Student: What is the target, and where does the binder sit?

Tutor: It is Cas2, a CRISPR-associated endonuclease from Halomonas. The binder, a nanobody, sits on a largely helical surface where arginines and glutamates surround a few nonpolar side chains. All structures and binding outcomes here are computed predictions rather than measurements.

Student: These are the sequences, numbered sequentially rather than by an antibody scheme.

Target: MAVTGVNWLVCYDIRDSRRLRRVHRCCRHWGMPLQRSVFACALKAEDLGVMIEELRSLMDEGEDDVRLYPIEDLANAIIQGTTRLPLMVESLIRMQQQGIVDDDREPEG

Starting nanobody: QVQLVESGGGLVQPGRSLRLSCAASGYIEDFFRTAWYRQAPGKQRELVASIIDTGNTYYADSVKGRFTISRDNGKNTVYLQMNSLKPEDTAVYYCNVLPPDYWGQGTQVTVSS

The two are predicted to dock like this:
């Protein structure tokens, strides 16, 4: 799959409210929120490197945590609870889980 | 309220140079990163160059050695020096400041014989 799918989870725990806002803004620039302090990103290698360096400049490595986890996709994600994912992310997950889009055979086709 | 204004774009022949400027029309507190993106017709916007508050820079592979990003100390102005321009550099160039993630309106660069 091309870089059109989510391939990284970015998670953070920032101890200072000012640094937290800046890290959050950085993550909003590169990806989409999945849940509090967790972002889904679709990044090519060059952009990942840029994001890592930016996050390093924003955090205090002595008291903050930033973790980036590679993933193949979110197809097997189990989503429970009241908070909804962004519509675009939900659509990508559903398509990856089913491997289909609207069928050409369907009446509206 | 802050607006970013790009300038310096234009039509030039291959091999020539242009210098883009990005100036803020107001005060930007706490920014850590300024970047230039570009978007050619029918293509996704791509990061061209960035500079962070430590002075570290990034350049896309397609522009390394030809483009230089710099920042004016004491001013809210960032520059992109573009040397040895090629037709494939043709695009609208956008300035971006993060945080809070402000974008300029863009300036057209066209490299054509």
């Amino acid at each position: 799959m091309a870089v059109t799918g989510v391939n990284w989870l970015v998670c953070y725990d920032i101890r200072d409210s000012r640094r937290l806002r800046r890290v959050h803004r950085c993550c909003r620039h590169w990806g989409m929120p999945l849940q509090r302090s967790v972002f889904a990103c679709a990044l090519k290698a060059e952009d990942l490197g840029v994001m890592i360096e930016e996050l390093r400049s924003l955090m205090d490595e002595g008291e903050d945590d930033v973790r980036l986890y590679p993933i193949e996709d979110l197809a097997n994600a189990i989503i429970q609870g009241t908070t909804r994912l962004p519509l675009m992310v939900e659509s990508l997950i559903r398509m990856q889980q089913q491997g289909i889009v609207d069928d050409d055979r369907e009446p509206e086709g | 309220q802050v607006q970013l204004v790009e300038s310096g774009g234009g039509l030039v022949q291959p091999g020539r140079s242009l210098r883009l400027s990005c100036a803020a029309s107001g005060y930007i507190e706490d920014f850590f990163r300024t970047a230039w993106y570009r978007q050619a017709p029918g293509k996704q916007r791509e990061l061209v160059a960035s500079i962070i508050d430590t002075g570290n820079t990034y350049y896309a592979d397609s522009v390394k050695g030809r483009f230089t990003i710099s920042r004016d100390n004491g001013k809210n102005t960032v520059y992109l020096q573009m040397n040895s321009l090629k037709p494939e550099d043709t695009a609208v160039y956008y300035c971006n400041v993060l945080p809070p993630d402000y974008w300029g309106q863009g300036t057209q660069v066209t490299v054509s014989s």

The starting design is our baseline. What happens with Ile52Leu in CDR2 plus Leu98Gly in CDR3?

Tutor: This candidate is a far better predicted binder and becomes the baseline. Ile52 only grazed target Glu54 and Ser57, whereas leucine rests against Glu54 and Leu58. Gly98 gives up leucine's contacts with target Arg25, Cys26 and His29. The pose shifts: binder Asp30 switches its salt bridge from Arg18 to Arg25, and binder Arg33 gains a hydrogen bond to His29. Less bulk at 98 may let the nanobody settle, but the credit belongs to both swaps together.

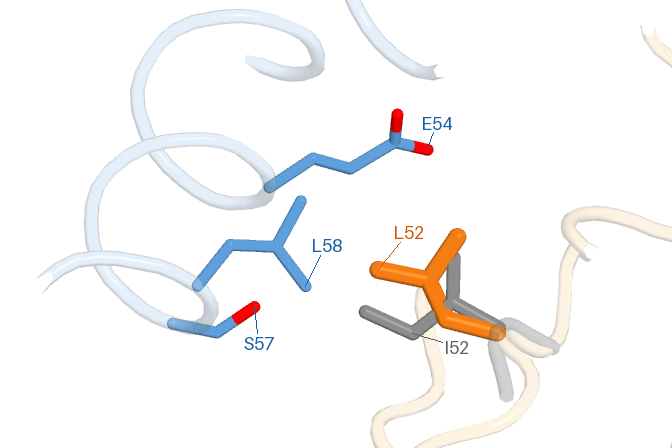
Ile52Leu near target Glu54, Ser57 and Leu58, with the old side chain gray, the new one orange and target residues blue. The close-ups each come from a single predicted structure, whose polar contacts are dashed; some don't hold up in repeat predictions, and the text doesn't count them.

Student: What about Ile28Leu in CDR1?

Tutor: It ranks far lower, so the baseline stays. Neither side chain touches the target steadily. Nearby, binder Asp30 trades its salt bridge with target Arg25 for a backbone hydrogen bond, so the swap may act through loop shape.

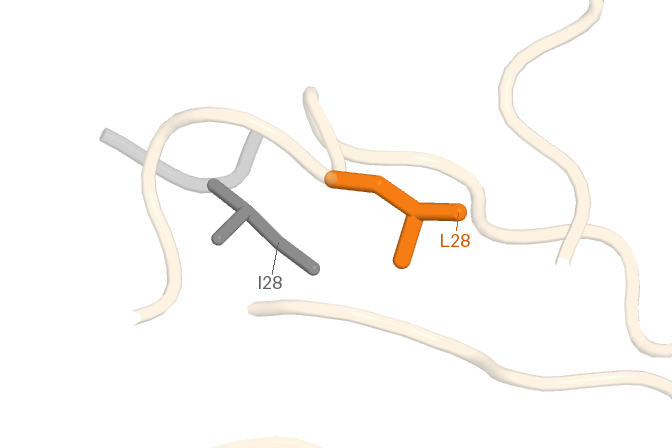
Ile28Leu, with no target residue close enough to draw.

Student: And Pro99Arg in CDR3?

Tutor: We expect a much weaker binder. Proline lay against target Arg25 and Arg28, while arginine just brushes His29. The pose shifts, and binder Tyr37 loses its hydrogen bond to His29. A positive charge probably sits badly among those arginines.

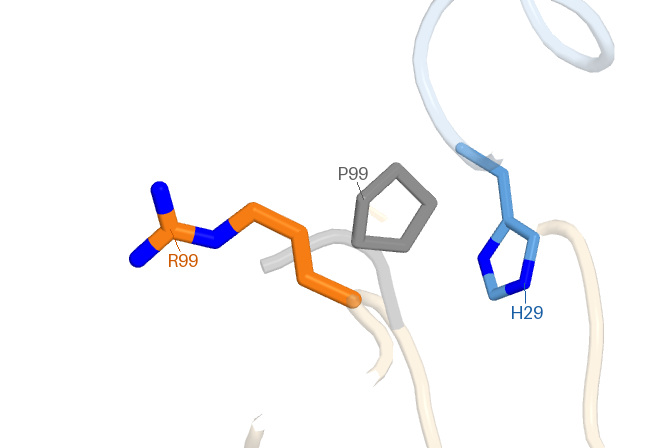
Pro99Arg beside target His29.

Student: How does Tyr58Phe in CDR2 fare with Pro100Glu in CDR3?

Tutor: The pair scores below the baseline and is dropped. The ring at 58 moves from target Val50 to Glu53, Glu54 and Ser57. Position 100 makes no steady contact either way, but its neighbors suffer: Pro99 leaves target Arg28, and Asp101 loses its hydrogen bond to target His29. This candidate alone cannot say which swap is responsible.

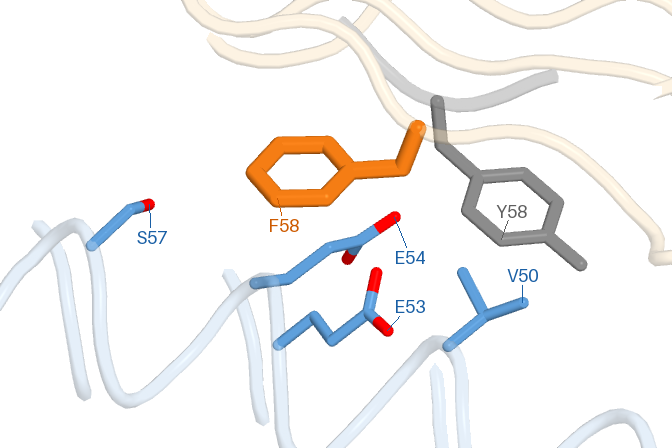
Tyr58Phe with target Val50, Glu53, Glu54 and Ser57.

Student: What do Arg33Ile in CDR1 and Ser50Lys in CDR2 do?

Tutor: They give a far poorer predicted binder, with no reliable pose. In the baseline, Arg33 hydrogen-bonds to target His29 and forms a salt bridge with Glu54, which also takes a hydrogen bond from binder Ser50. Isoleucine cannot make such bonds, and lysine may be too long to replace serine.

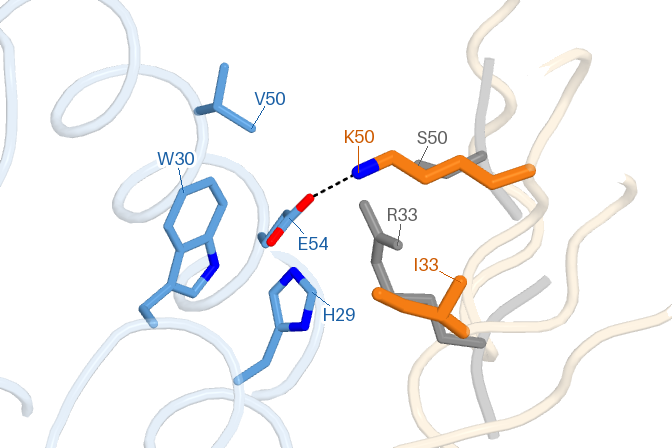
Arg33Ile and Ser50Lys with target His29, Trp30, Val50 and Glu54.

Student: How about Phe32Trp in CDR1?

Tutor: That ranks far lower. Phenylalanine nestles among target Arg22, Arg25, Cys26 and Leu58, while the tryptophan candidate cannot be placed with confidence. The larger ring may not fit that space.

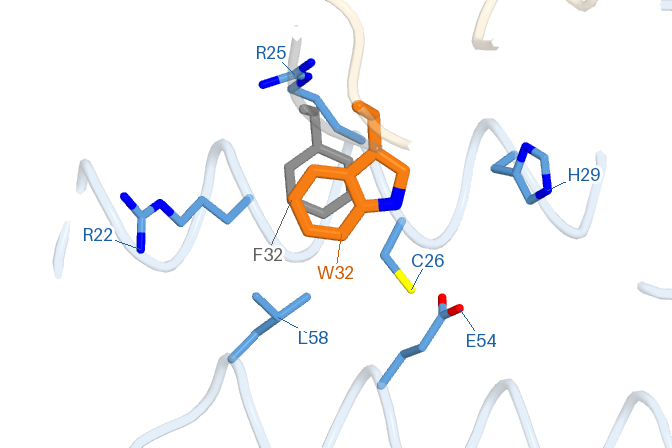
Phe32Trp among target Arg22, Arg25, Cys26 and Leu58.

Student: And Asp53Val in CDR2?

Tutor: It is expected to be a much weaker binder. Aspartate formed a salt bridge with target Arg22. Valine holds no steady contact, and the nanobody adopts a different pose, suggesting that the charge pair helps orient it.

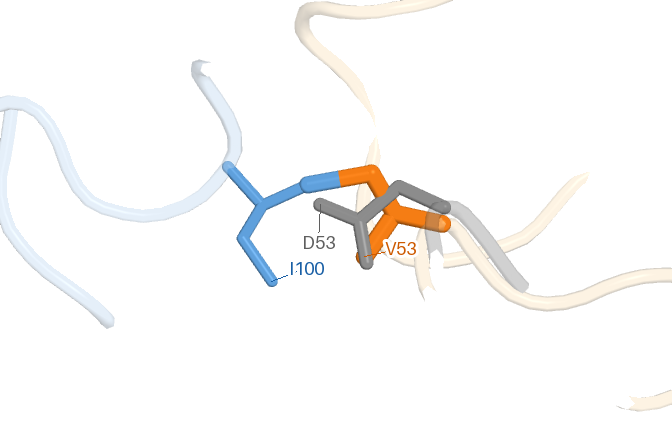
Asp53Val near target Ile100.

Student: What comes of Thr54Asp with Asn56Val, both in CDR2?

Tutor: This candidate scores far below the baseline. Thr54 rested on target Arg22, and Asn56 on Ser57. In a different pose, aspartate pairs with target Arg25 and valine meets Arg22. A new salt bridge is no gain in itself when the whole arrangement changes.

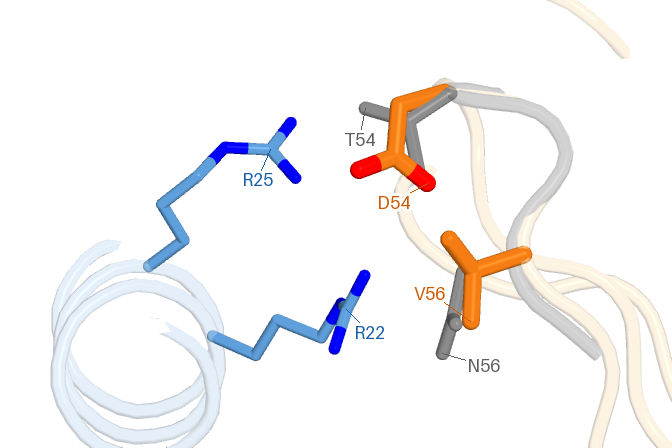
Thr54Asp and Asn56Val with target Arg22 and Arg25.

Student: And Arg33Leu together with Leu52Val?

Tutor: The result is a far poorer predicted binder, without a dependable pose. Leucine cannot reproduce arginine's bonds to target His29 and Glu54, and the shorter valine may fall short of target Leu58. Either loss could matter.

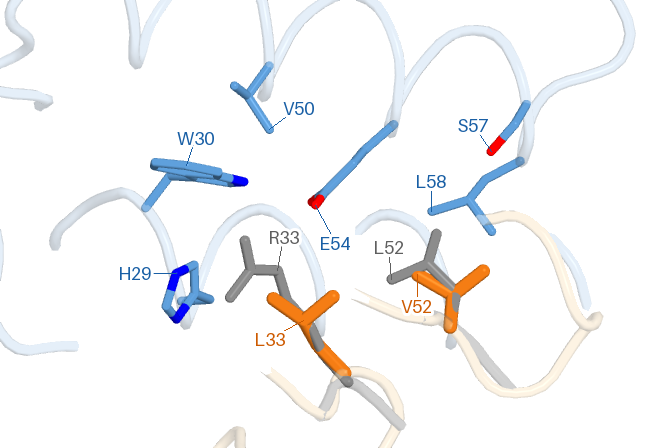
Arg33Leu and Leu52Val laid onto the baseline pose, near target His29, Glu54 and Leu58.

Student: What does Pro99Tyr do?

Tutor: It ranks much lower. Tyrosine still lies against target Arg25 and Arg28, but the pose shifts and binder Thr54 leaves Arg22. Since arginine also fares badly here, proline's compact, rigid shape may be what counts.

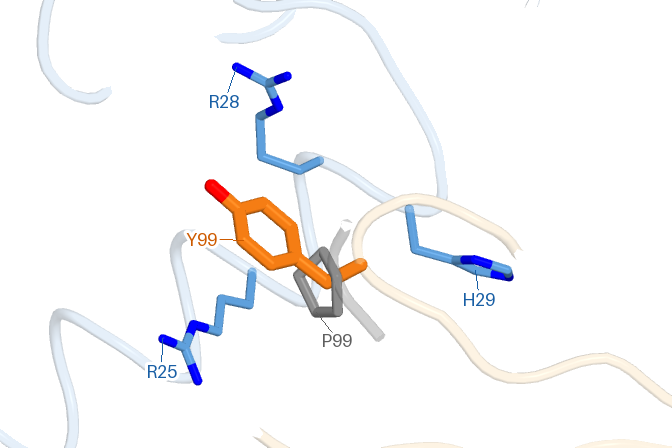
Pro99Tyr with target Arg25, Arg28 and His29.

Student: How do Phe32Tyr and Arg33Lys fare together?

Tutor: They score far below the baseline. Lysine keeps arginine's contacts, while tyrosine loses target Arg22 and hydrogen-bonds to Glu54. The pose shifts, binder Asp53 gains a salt bridge to Arg25, and binder Asp30 loses its own. Binder Tyr37 and Ser50 also lose their hydrogen bonds to His29 and Glu54. Even similar side chains can apparently upset this network.

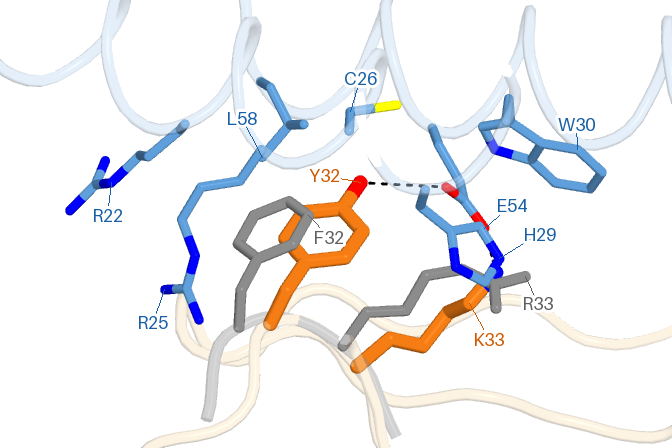
Phe32Tyr and Arg33Lys with target Arg22, Arg25, His29 and Glu54.

Student: And Thr54Ser?

Tutor: A much weaker binder is expected, and its pose is uncertain. Threonine touched target Arg22, and serine lacks only its methyl group. That one contact does not readily explain so large a drop.

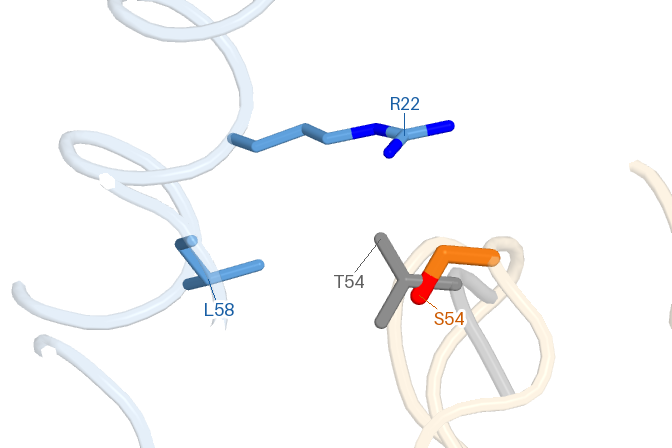
Thr54Ser near target Arg22 and Leu58.

Student: What about Tyr58Phe by itself?

Tutor: It ranks higher and becomes the baseline. The ring again leaves target Val50 for Glu53, Glu54 and Ser57, perhaps lying more easily along the helix without its hydroxyl. Binder Asn56 loses Ser57, but framework residues Tyr37, Gln44 and Leu47 gain packing against target His29, Ala2 and Trp30, respectively. This points to Pro100Glu as the liability in the earlier pair.

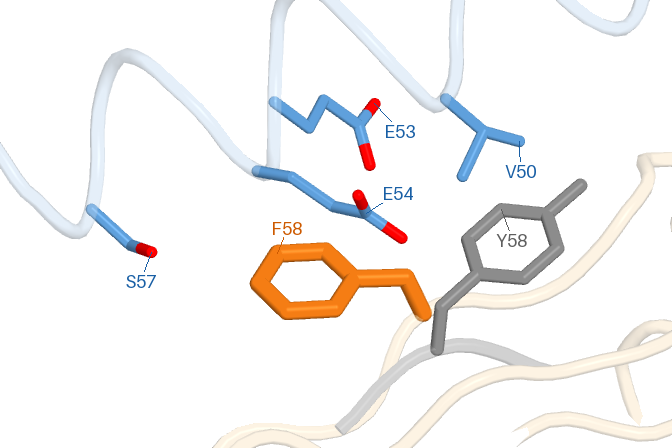
Tyr58Phe with target Val50, Glu53, Glu54 and Ser57.

Student: How does Phe32Asp compare?

Tutor: It is a poorer predicted binder than the new baseline. Aspartate makes a salt bridge with target Arg25 but abandons Arg22, Cys26 and Leu58, and binder Pro99 slips off Arg28. The charge pair apparently cannot repay the ring's lost packing.

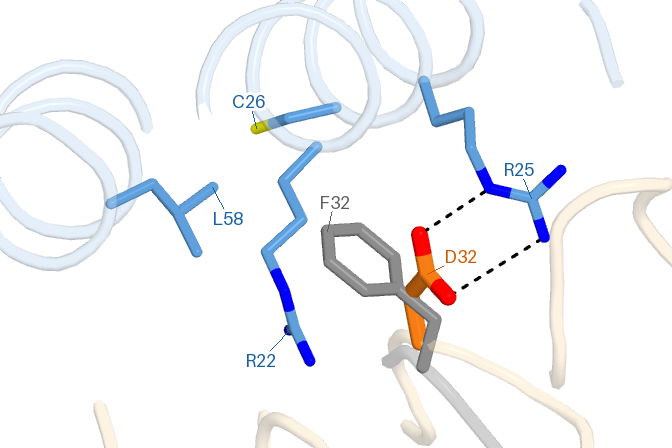
Phe32Asp with target Arg22, Arg25, Cys26 and Leu58.

Student: And Asp53Thr with Asp101Phe in CDR3?

Tutor: That candidate ranks far lower, and no trustworthy pose emerges. The swaps remove the carboxylates that paired with target Arg22 and hydrogen-bonded to His29. The first loss echoes Asp53Val, though the two effects cannot be separated here.

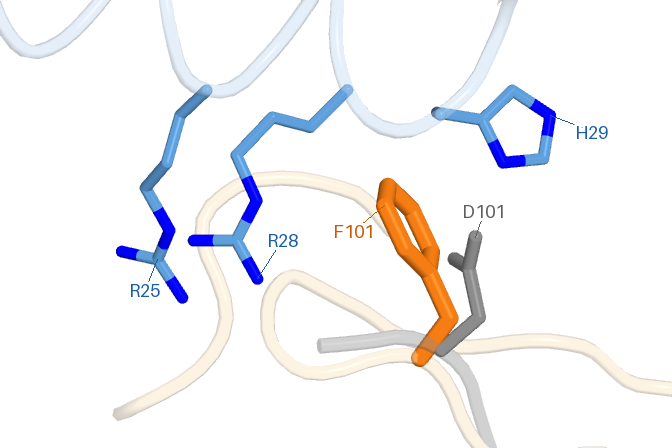
Asp101Phe laid onto the baseline pose, near target Arg25, Arg28 and His29.

Student: What happens with Phe58Asn?

Tutor: It scores below the baseline. Asparagine touches target Val50 instead of Glu53, Glu54 and Ser57. Binder Asn56 regains Ser57, while Gln44 loses target Ala2. This resembles the tyrosine arrangement, suggesting that a purely nonpolar ring suits the spot better than either polar side chain.

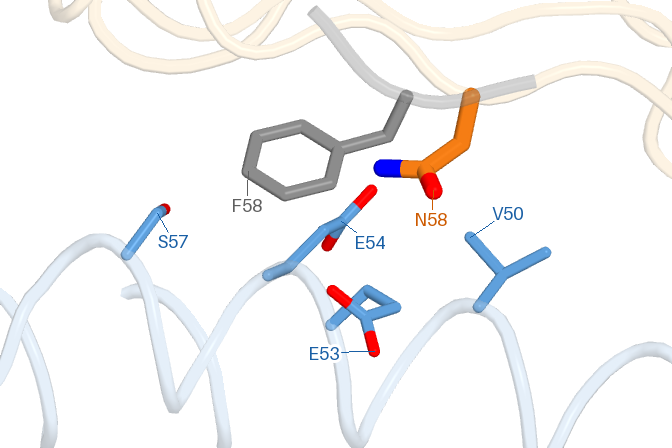
Phe58Asn with target Val50, Glu53, Glu54 and Ser57.

Student: What about Phe32Trp combined with Gly98Asp?

Tutor: We expect a far weaker binder. Tryptophan keeps target Arg25 and Cys26 but misses Arg22 and Leu58. Asp98 adds a hydrogen bond to His29, yet binder Pro99 comes away from Arg25 and Arg28. Tryptophan already fares badly alone, so this says little about aspartate at 98.

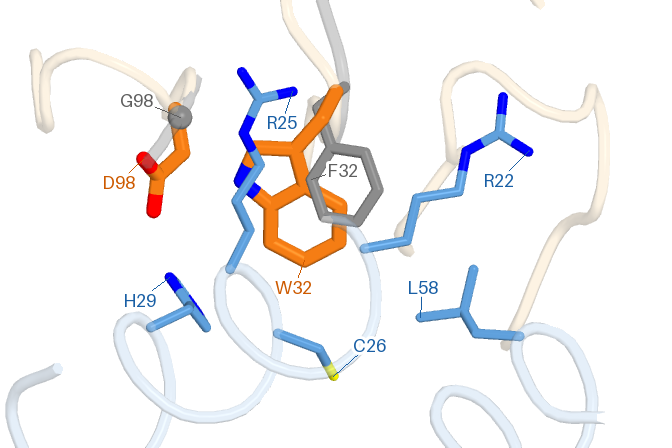
Phe32Trp and Gly98Asp with target Arg22, Arg25, Cys26, His29 and Leu58.

Student: And Arg33Tyr?

Tutor: It ranks far lower, with no convincing pose. Tyrosine can hydrogen-bond but has no positive charge for target Glu54. Every candidate replacing Arg33 does badly, and this single swap is the clearest evidence that the arginine itself matters.

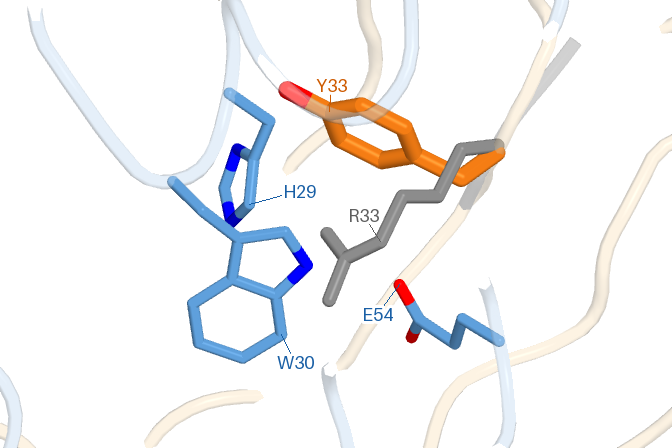
Arg33Tyr laid onto the baseline pose, near target His29, Trp30 and Glu54.

Student: How does Asp101Tyr do?

Tutor: It is a poorer predicted binder. Aspartate's hydrogen bond to target His29 gives way to packing on that residue and a hydrogen bond to the backbone of Arg25. Binder Pro99 loses Arg28, so the bulkier ring may be displacing the loop.

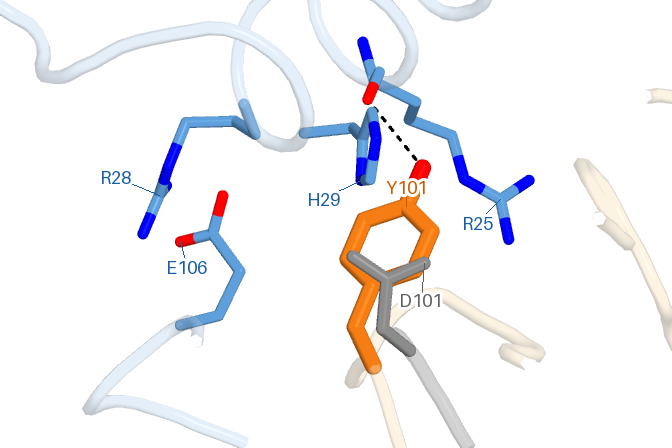
Asp101Tyr with target Arg25, Arg28, His29 and Glu106.

Student: Which design comes out best overall?

Tutor: The one carrying Ile52Leu, Leu98Gly and Tyr58Phe. It ranks far above the start, and its interface is predicted with confidence.

Final nanobody: QVQLVESGGGLVQPGRSLRLSCAASGYIEDFFRTAWYRQAPGKQRELVASILDTGNTFYADSVKGRFTISRDNGKNTVYLQMNSLKPEDTAVYYCNVGPPDYWGQGTQVTVSS

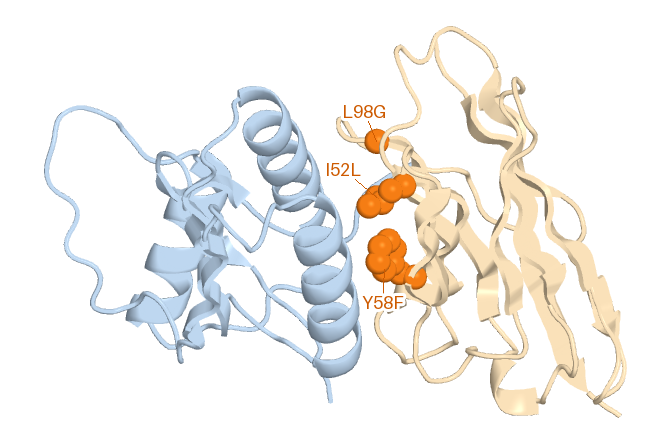
The whole final complex, with the target pale blue, the binder pale orange and side chains that differ from the start as orange spheres.

Student: So what does this target want from a binder?

Tutor: The predictions favor nonpolar side chains of closely matched size: binder Phe32 among target Arg22, Arg25, Cys26 and Leu58, and binder Phe58 along target Glu53, Glu54 and Ser57. Binder Leu52, against target Leu58, is favored in combination with Gly98.

Around these, they favor a precise polar network. Binder Arg33 links target His29 and Glu54, with binder Tyr37 and Asp101 also bonding to His29, and Ser50 to Glu54. Binder Asp30 and Asp53 pair with target Arg25 and Arg22, respectively, and compact Pro99 lies against Arg25 and Arg28.

They disfavor larger or polar replacements at binder 32, long or bulky side chains at 99 and 101, and losing the charge at 33 or 53. They also favor keeping binder Ile28, Thr54 and Pro100, whose few or absent contacts make them look more expendable than they appear to be in these candidates.